# Fitting a helical minibinder to a single-stranded DNA-binding protein

The surface covered by this binder consists of several β-strands and their neighboring loops on a single-stranded DNA-binding protein from Mycoplasmatota. The binder is a 63-residue miniprotein with two helices.

Target sequence: MFNSVILIGRTVDDLKLITTETGLKTCRMTLACQRAFKNQETGEYETDFIPIQLWQVVAEAASQNVKKGSTVAVKARLVSRLVEAEGIKLRNIEVVGERVIFINLKSEENE

Starting binder sequence: NHELKEMKERIMLAIRRILATIAFAIMDKIDEEVPSPKERKRLHKLVEKKVNEKAEKFQKALQ

The predicted pose of the binder on its target:
């Protein structure tokens, strides 16, 4: 069995590290990931906003080093979760980050 | 021109995808083989640095 996702994108917000009741550290990181092809009606590239959940040392390291607008690569896994809203149970997909690295882009705009 | 710039950006995105994939594979191997948490952390940072240096090299070569 195999479950792996690689994402490259730009963070939309600073990260907030929180601690759960059981003492686990976590933070949520949302990446703006531009699609590889244009929308045929507008002629523009669209962006997917992908929320990623980070845990423990990965969350701690990301919260200390990642700022709004950072470009990062993430190795993640997909997790199926049962969520309940207003009495309705739905199976949802969540992205859990396993590694986060900076993609330090020295673009032409920095020169 | 516009087409040339867009092509270079697509090529660079493909290069970054490959480099990130390689970096994660190397980090997985480091975690398997290196018992010291301190040394694992050091080697992870080294891999990240080298990947970014390689990406910059490709960027300059495409200009």
């Amino acid at each position: 069995m195999f479950n792996s996702v690689i994402l490259i994108g730009r963070t939309v917000d600073d990260l907030k590290l929180i601690t759960t009741e059981t003492g686990l550290k976590t933070c949520r990181m949302t990446l703006a990931c531009q699609r590889a092809f244009k929308n045929q009606e507008t002629g523009e590239y669209e962006t997917d906003f992908i929320p990623i959940q980070l845990w423990q040392v990965v969350a701690e390291a990301a919260s200390q080093n990642v700022k709004k607008g950072s470009t990062v690569a993430v190795k993640a896994r997909l997790v199926s979760r049962l969520v309940e809203a207003e009495g309705i149970k739905l199976r949802n997909i969540e992205v859990v980050g396993e590694r986060v690295i900076f993609i330090n882009l020295k673009s032409e705009e920095n020169e | 021109n516009h087409e040339l710039k867009e092509m270079k950006e697509r090529i660079m995105l493909a290069i970054r995808r490959i480099l990130a994939t390689i970096a994660f594979a190397i980090m997985d191997k480091i975690d398997e083989e290196v018992p010291s948490p301190k040394e694992r952390k050091r080697l992870h940072k080294l891999v990240e640095k080298k990947v970014n240096e390689k990406a910059e090299k490709f960027q300059k070569a495409l200009q």

All structures and binding effects described here came from computation, and none was measured. Each candidate carried one mutation in the binder and was compared with its parent, the best design up to that point. The starting design could not be placed on the target with confidence.

## The middle of the helices

The modeling suggested that K50R, in helix 2, did not change binding relative to the parent. The mutation exchanged one long, positively charged side chain for another. Neither version had a dependable placement on the target, so no contacts could be compared.

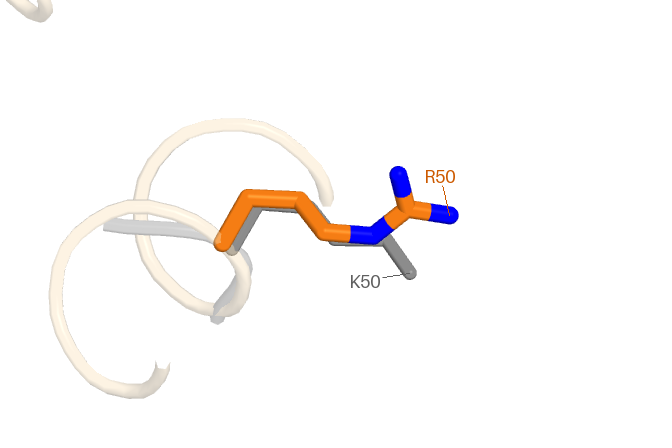
K50R, with no target residue near enough to draw; the close-ups show the old side chain in gray, the new one in orange and target residues in blue. The close-ups each come from a single predicted structure, whose polar contacts are dashed; only those that persist from model to model count as bonds in the text.

The next candidate modeled was A23V, in helix 1, and it appeared to leave binding unaffected. The parent's position was uncertain, whereas Val23 could be seen resting against the target's Ile101. Two branched, nonpolar side chains are a reasonable match, but this contact brought no predicted advantage, and Ala23 was retained.

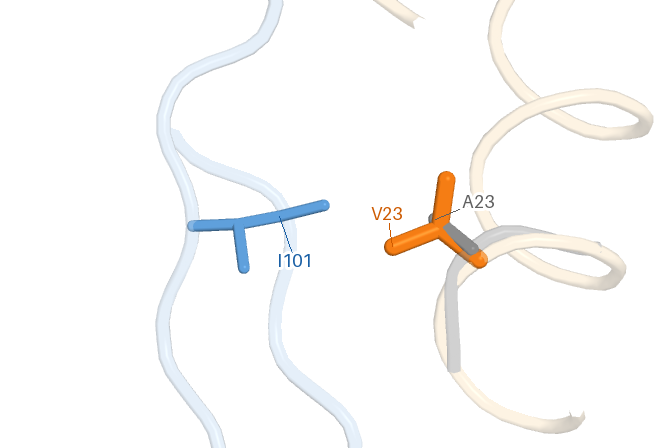
A23V, shown with the target's Ile101.

Taken on its own, H44N in helix 2 was predicted to be binding-neutral. Asparagine is smaller than histidine and also able to form hydrogen bonds, but the binder's placement remained unresolved with either residue.

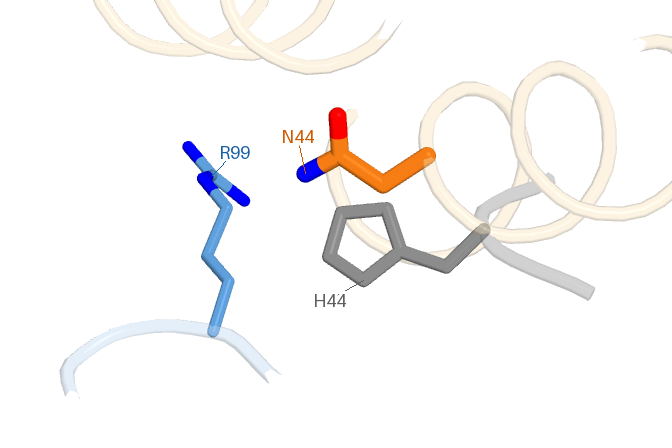
H44N, shown with the target's Arg99.

## Along the target's C-terminal segment

For A55L, in helix 2, the predicted affinity was an improvement over the parent. The Ala55 design had no reliable position on the target, but Leu55 settled against the target's Ile103 and Leu105. Leucine reaches farther than alanine's methyl group, and covering these two hydrophobic side chains probably helped define where the binder sat. This candidate became the parent.

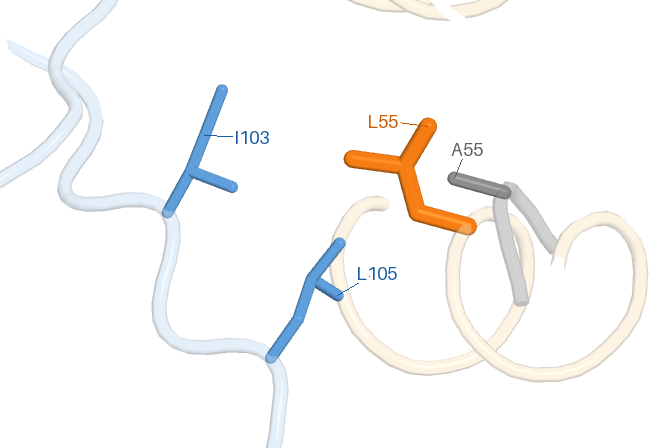
A55L, shown with the target's Ile103 and Leu105.

Consider Q59R, one turn farther along helix 2. Relative to the new parent, the computed affinity was neither raised nor lowered. Gln59 had only grazed the target's Leu105 and Ser107, while the longer arginine lay against Ser107. Closer contact with this small polar residue evidently added little.

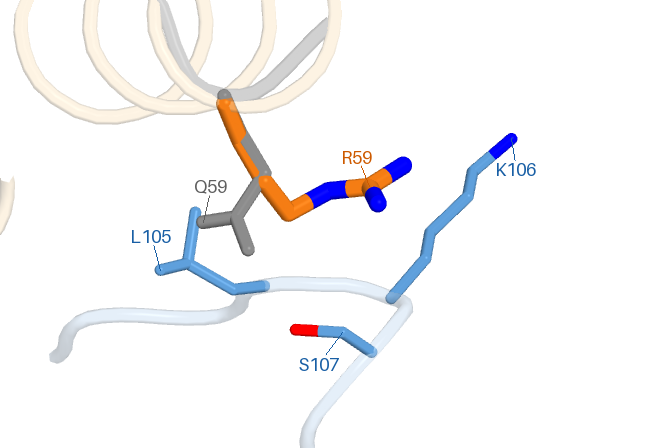
Q59R, shown with the target's Leu105, Lys106 and Ser107.

The modeled complex suggested that Q59M did not change binding either. Flexible, nonpolar methionine made fuller contact than glutamine, lying along the target's Leu105, Ser107 and Glu108. Only the first of these offered a hydrophobic side chain, which may explain why the extra contact went unrewarded. Gln59 stayed in place.

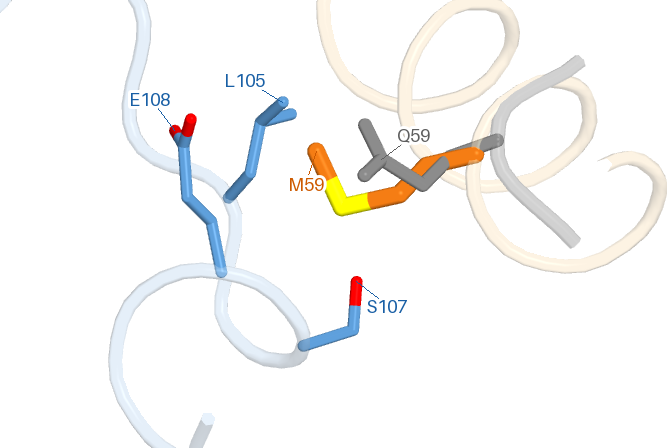
Q59M, shown with the target's Leu105, Ser107 and Glu108.

Modeled next was R16L, in helix 1, and it appeared to enhance binding greatly. The binder's Arg16 had formed a salt bridge with the target's Glu108, but it also lay close to the like charge of the target's Arg10. Leu16 instead nestled against the target's Ile8 and Ile103. On helix 2, Asn52 gained contact with the target's Asn104, and Gln59 gained a hydrogen bond to the backbone of the target's Lys106.

Relief of charge repulsion and a better hydrophobic fit probably outweighed the lost salt bridge, although one mutation could not separate the two effects. R16L joined A55L in the parent.

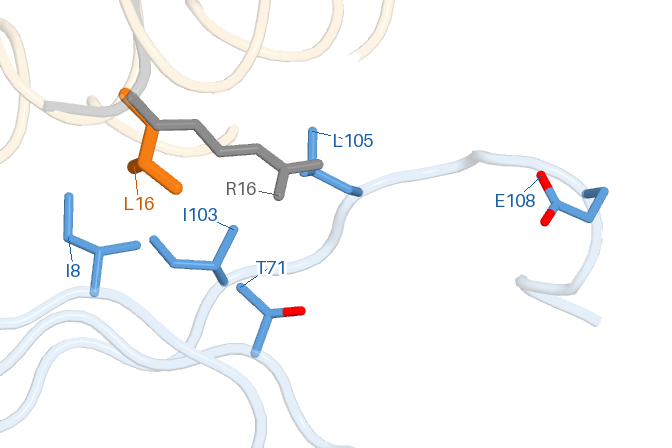
R16L, shown with the target's Ile8, Thr71, Ile103, Leu105 and Glu108.

## The ends of the binder and the target's strand edge

By itself, A61L appeared in the model to be binding-neutral. Near the end of helix 2, neither alanine nor leucine kept any consistent contact with the target. Added hydrophobic bulk presumably had nothing to cover here.

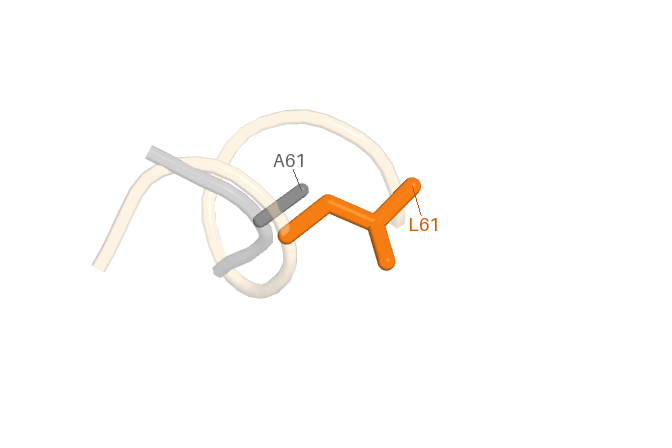
A61L, with no target residue near enough to draw.

For K5M, near the start of helix 1, the predicted affinity showed no departure from the parent. Lys5 had formed a salt bridge with the target's Glu108, which the uncharged methionine merely brushed. The ion pair seemed dispensable, as is common when flexible charged groups can interact with water instead.

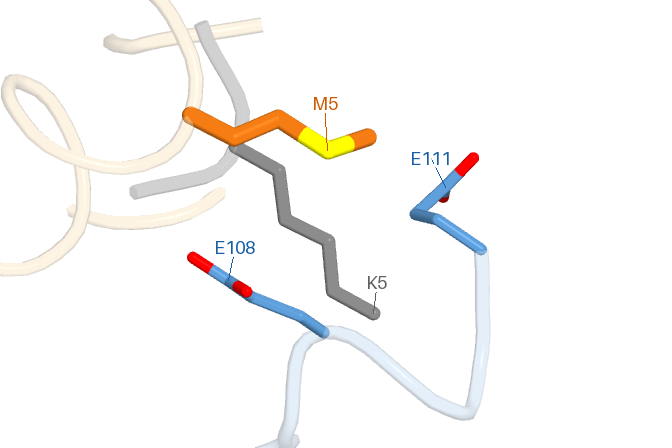
K5M, shown with the target's Glu108 and Glu111.

Consider N52P, in helix 2. Relative to the parent, the predicted affinity was lowered. Asn52 had hydrogen-bonded to the backbone of the target's Phe102 and Asn104 and had also rested against Asn104. Proline kept only a faint touch on the target's Phe102 and Ile103. The binder's Glu48 also lost its hydrogen bond to the Phe102 backbone and its packing against Ile101 and Phe102, although the binder's Val51 gained contact with Ile101.

An asparagine amide can both donate and accept hydrogen bonds, which suits the exposed backbone of a strand edge. Proline's ring can do neither, and it tends to distort helices, which might explain the losses one turn away. Asn52 was retained.

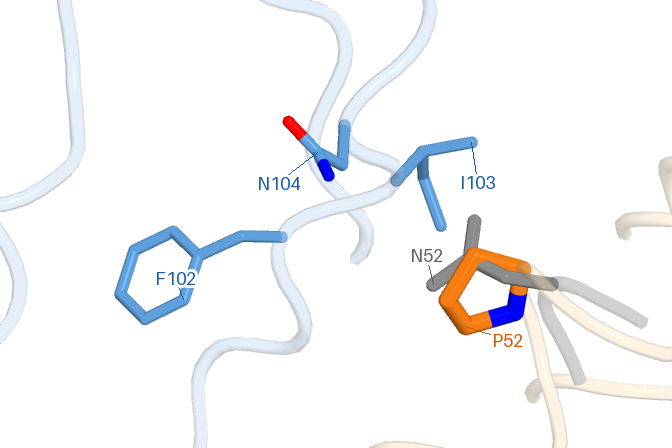
N52P, shown with the target's Phe102, Ile103 and Asn104.

## The periphery of the interface

The modeled complex suggested that E9Q, in helix 1, left binding unchanged. The mutation removed a negative charge while preserving the side chain's shape, but neither residue engaged the target persistently.

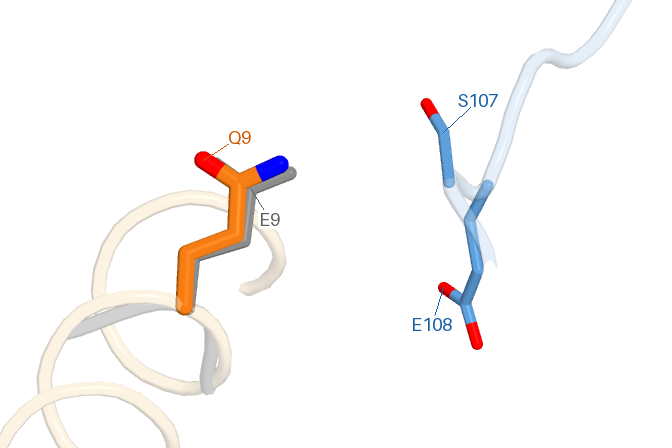
E9Q, shown with the target's Ser107 and Glu108.

When E6W in helix 1 was modeled, it too appeared to leave binding unaffected. Glu6 had only skimmed the target's Tyr45, and tryptophan did no more, despite its large aromatic ring. Elsewhere, the binder's Leu55 lost contact with the target's Leu105, with no evident penalty.

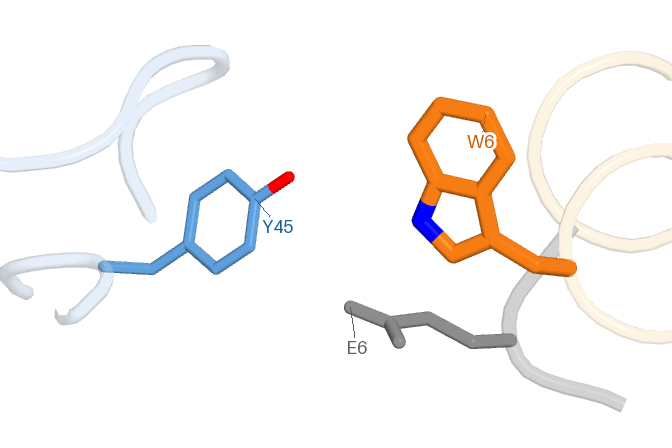
E6W, shown with the target's Tyr45.

Taken on its own, K5N was computed to be binding-neutral. The short asparagine gave up the salt bridge between the binder's Lys5 and the target's Glu108 and found no lasting partner. The binder's Leu55 again lost contact with the target's Leu105. Together with K5M, this suggested that the charge at position 5 contributed little.

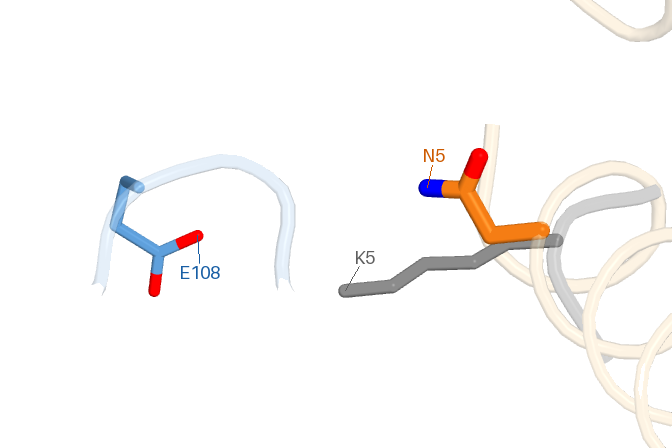
K5N, shown with the target's Glu108.

For R42K, early in helix 2, the predicted affinity did not depart from that of the parent. The positive charge was conserved, and neither side chain made sustained contact with the target.

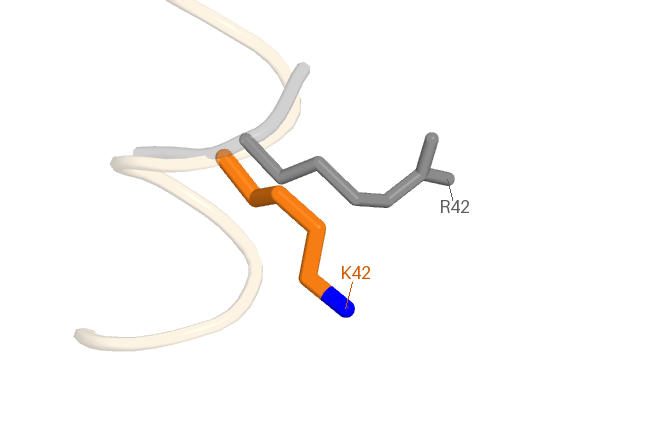
R42K, with no target residue near enough to draw.

Consider R10L, in the binder's helix 1. The computed affinity was neither raised nor lowered. Both arginine and leucine made only glancing contact with the target's Tyr45, so the nonpolar replacement probably buried little additional surface. The parent kept its arginine.

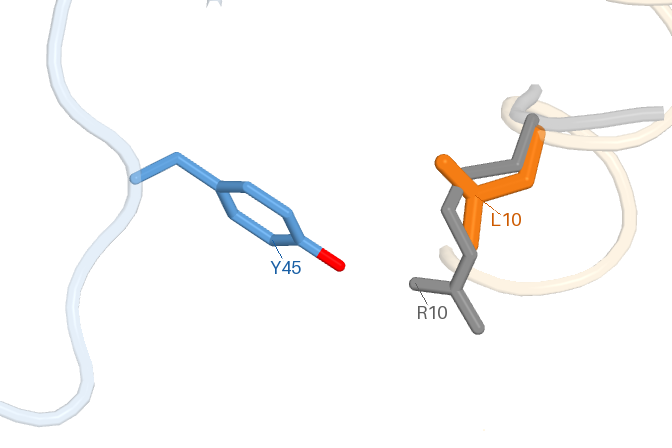
R10L, shown with the target's Tyr45.

## Helix 1 across the strands

The modeled complex suggested that L13W tightened binding relative to the parent. Leu13 had scarcely reached the target's Ile8, whereas Trp13 spread over the target's Ile8, Gly9, Arg10 and Thr71. The binder's Gln59 also gained contact with the target's Leu105, while Asn52 ceased to lie against the target's Asn104.

Glycine has no side chain and can leave room for a broad, flat ring, and the hydrocarbon portions of arginine and threonine offer further packing surface. Tryptophan probably succeeded by covering an area too wide for leucine. L13W was carried forward into the new parent.

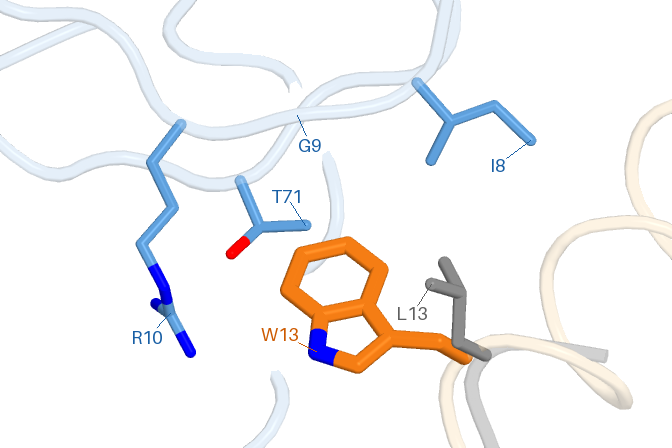
L13W, shown with the target's Ile8, Gly9, Arg10 and Thr71.

Modeled on that parent, D31Y in helix 1 appeared to impair binding. Asp31 had formed a salt bridge with the target's Arg99, and tyrosine lay against the same arginine without offering an opposite charge. The binder's His44 gained a hydrogen bond to the backbone of the target's Val100, but the binder's Arg10 lost one to the target's Gln34. The decline suggested that Arg99 was better served by a carboxylate than by an aromatic ring, though the distant loss may also have contributed. Asp31 was retained.

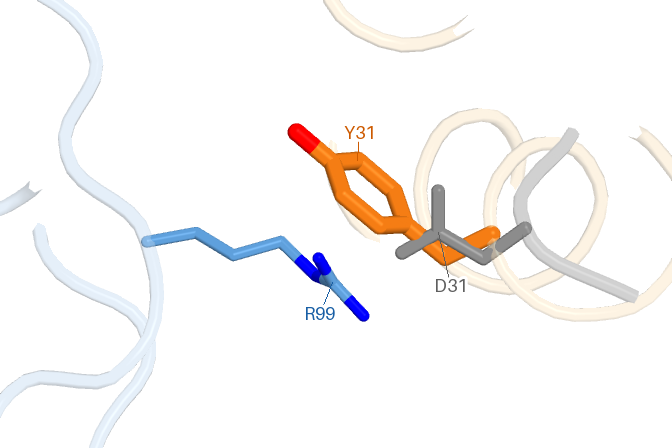
D31Y, shown with the target's Arg99.

## What the target wants from a binder

The best design combined A55L, R16L and L13W. It was predicted to bind far better than the starting design, and its interface was modeled with confidence.

Final binder sequence: NHELKEMKERIMWAILRILATIAFAIMDKIDEEVPSPKERKRLHKLVEKKVNEKLEKFQKALQ

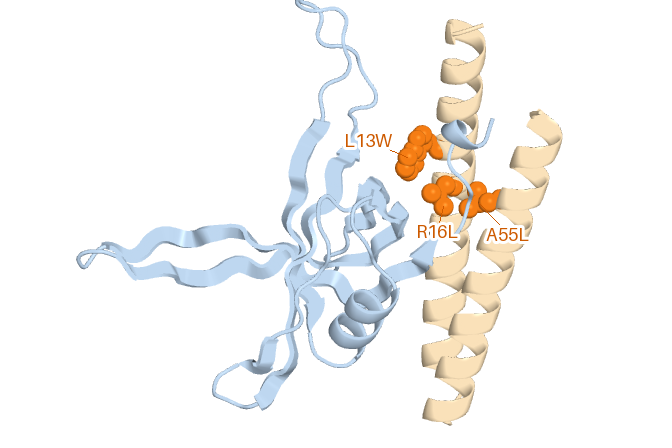
The whole final complex, with the target in pale blue, the binder in pale orange and the side chains that differ from the start as orange spheres.

The predictions favored hydrophobic coverage of the target's strands and the adjoining loop: a broad aromatic at binder position 13 over Ile8, Gly9, Arg10 and Thr71, leucine at 16 against Ile8 and Ile103, and leucine at 55 against Ile103 and Leu105. The binder's Phe24 covered the target's Ile6, Ala73, Val74, Lys75, Arg99 and Ile101, while Met27 lay against Arg99 and Ile101 and Arg17 against Ile8. These three binder residues were never mutated, so their importance was inferred from contacts alone.

Around this core, the models favored specific polar partners. The binder's Asp31 paired with the target's Arg99, and the untested Asp28 with both Lys75 and Arg99. Along helix 2, Glu48, Asn52 and Gln59 hydrogen-bonded to the target's backbone at Phe102, Asn104 and Lys106. The binder's Arg10 bonded to the target's Gln34 and rested on Tyr45, although it had been replaceable in an earlier parent.

The predictions argued against a positive charge at binder position 16, near the target's Arg10, against proline at 52, and against trading the acid at 31 for an aromatic. Salt bridges to the target's Glu108 appeared expendable, and extra hydrophobic bulk at the periphery brought no predicted gain. Nonpolar side chains were favored where they reached the target's own nonpolar surface and the surrounding polar anchors stayed in place.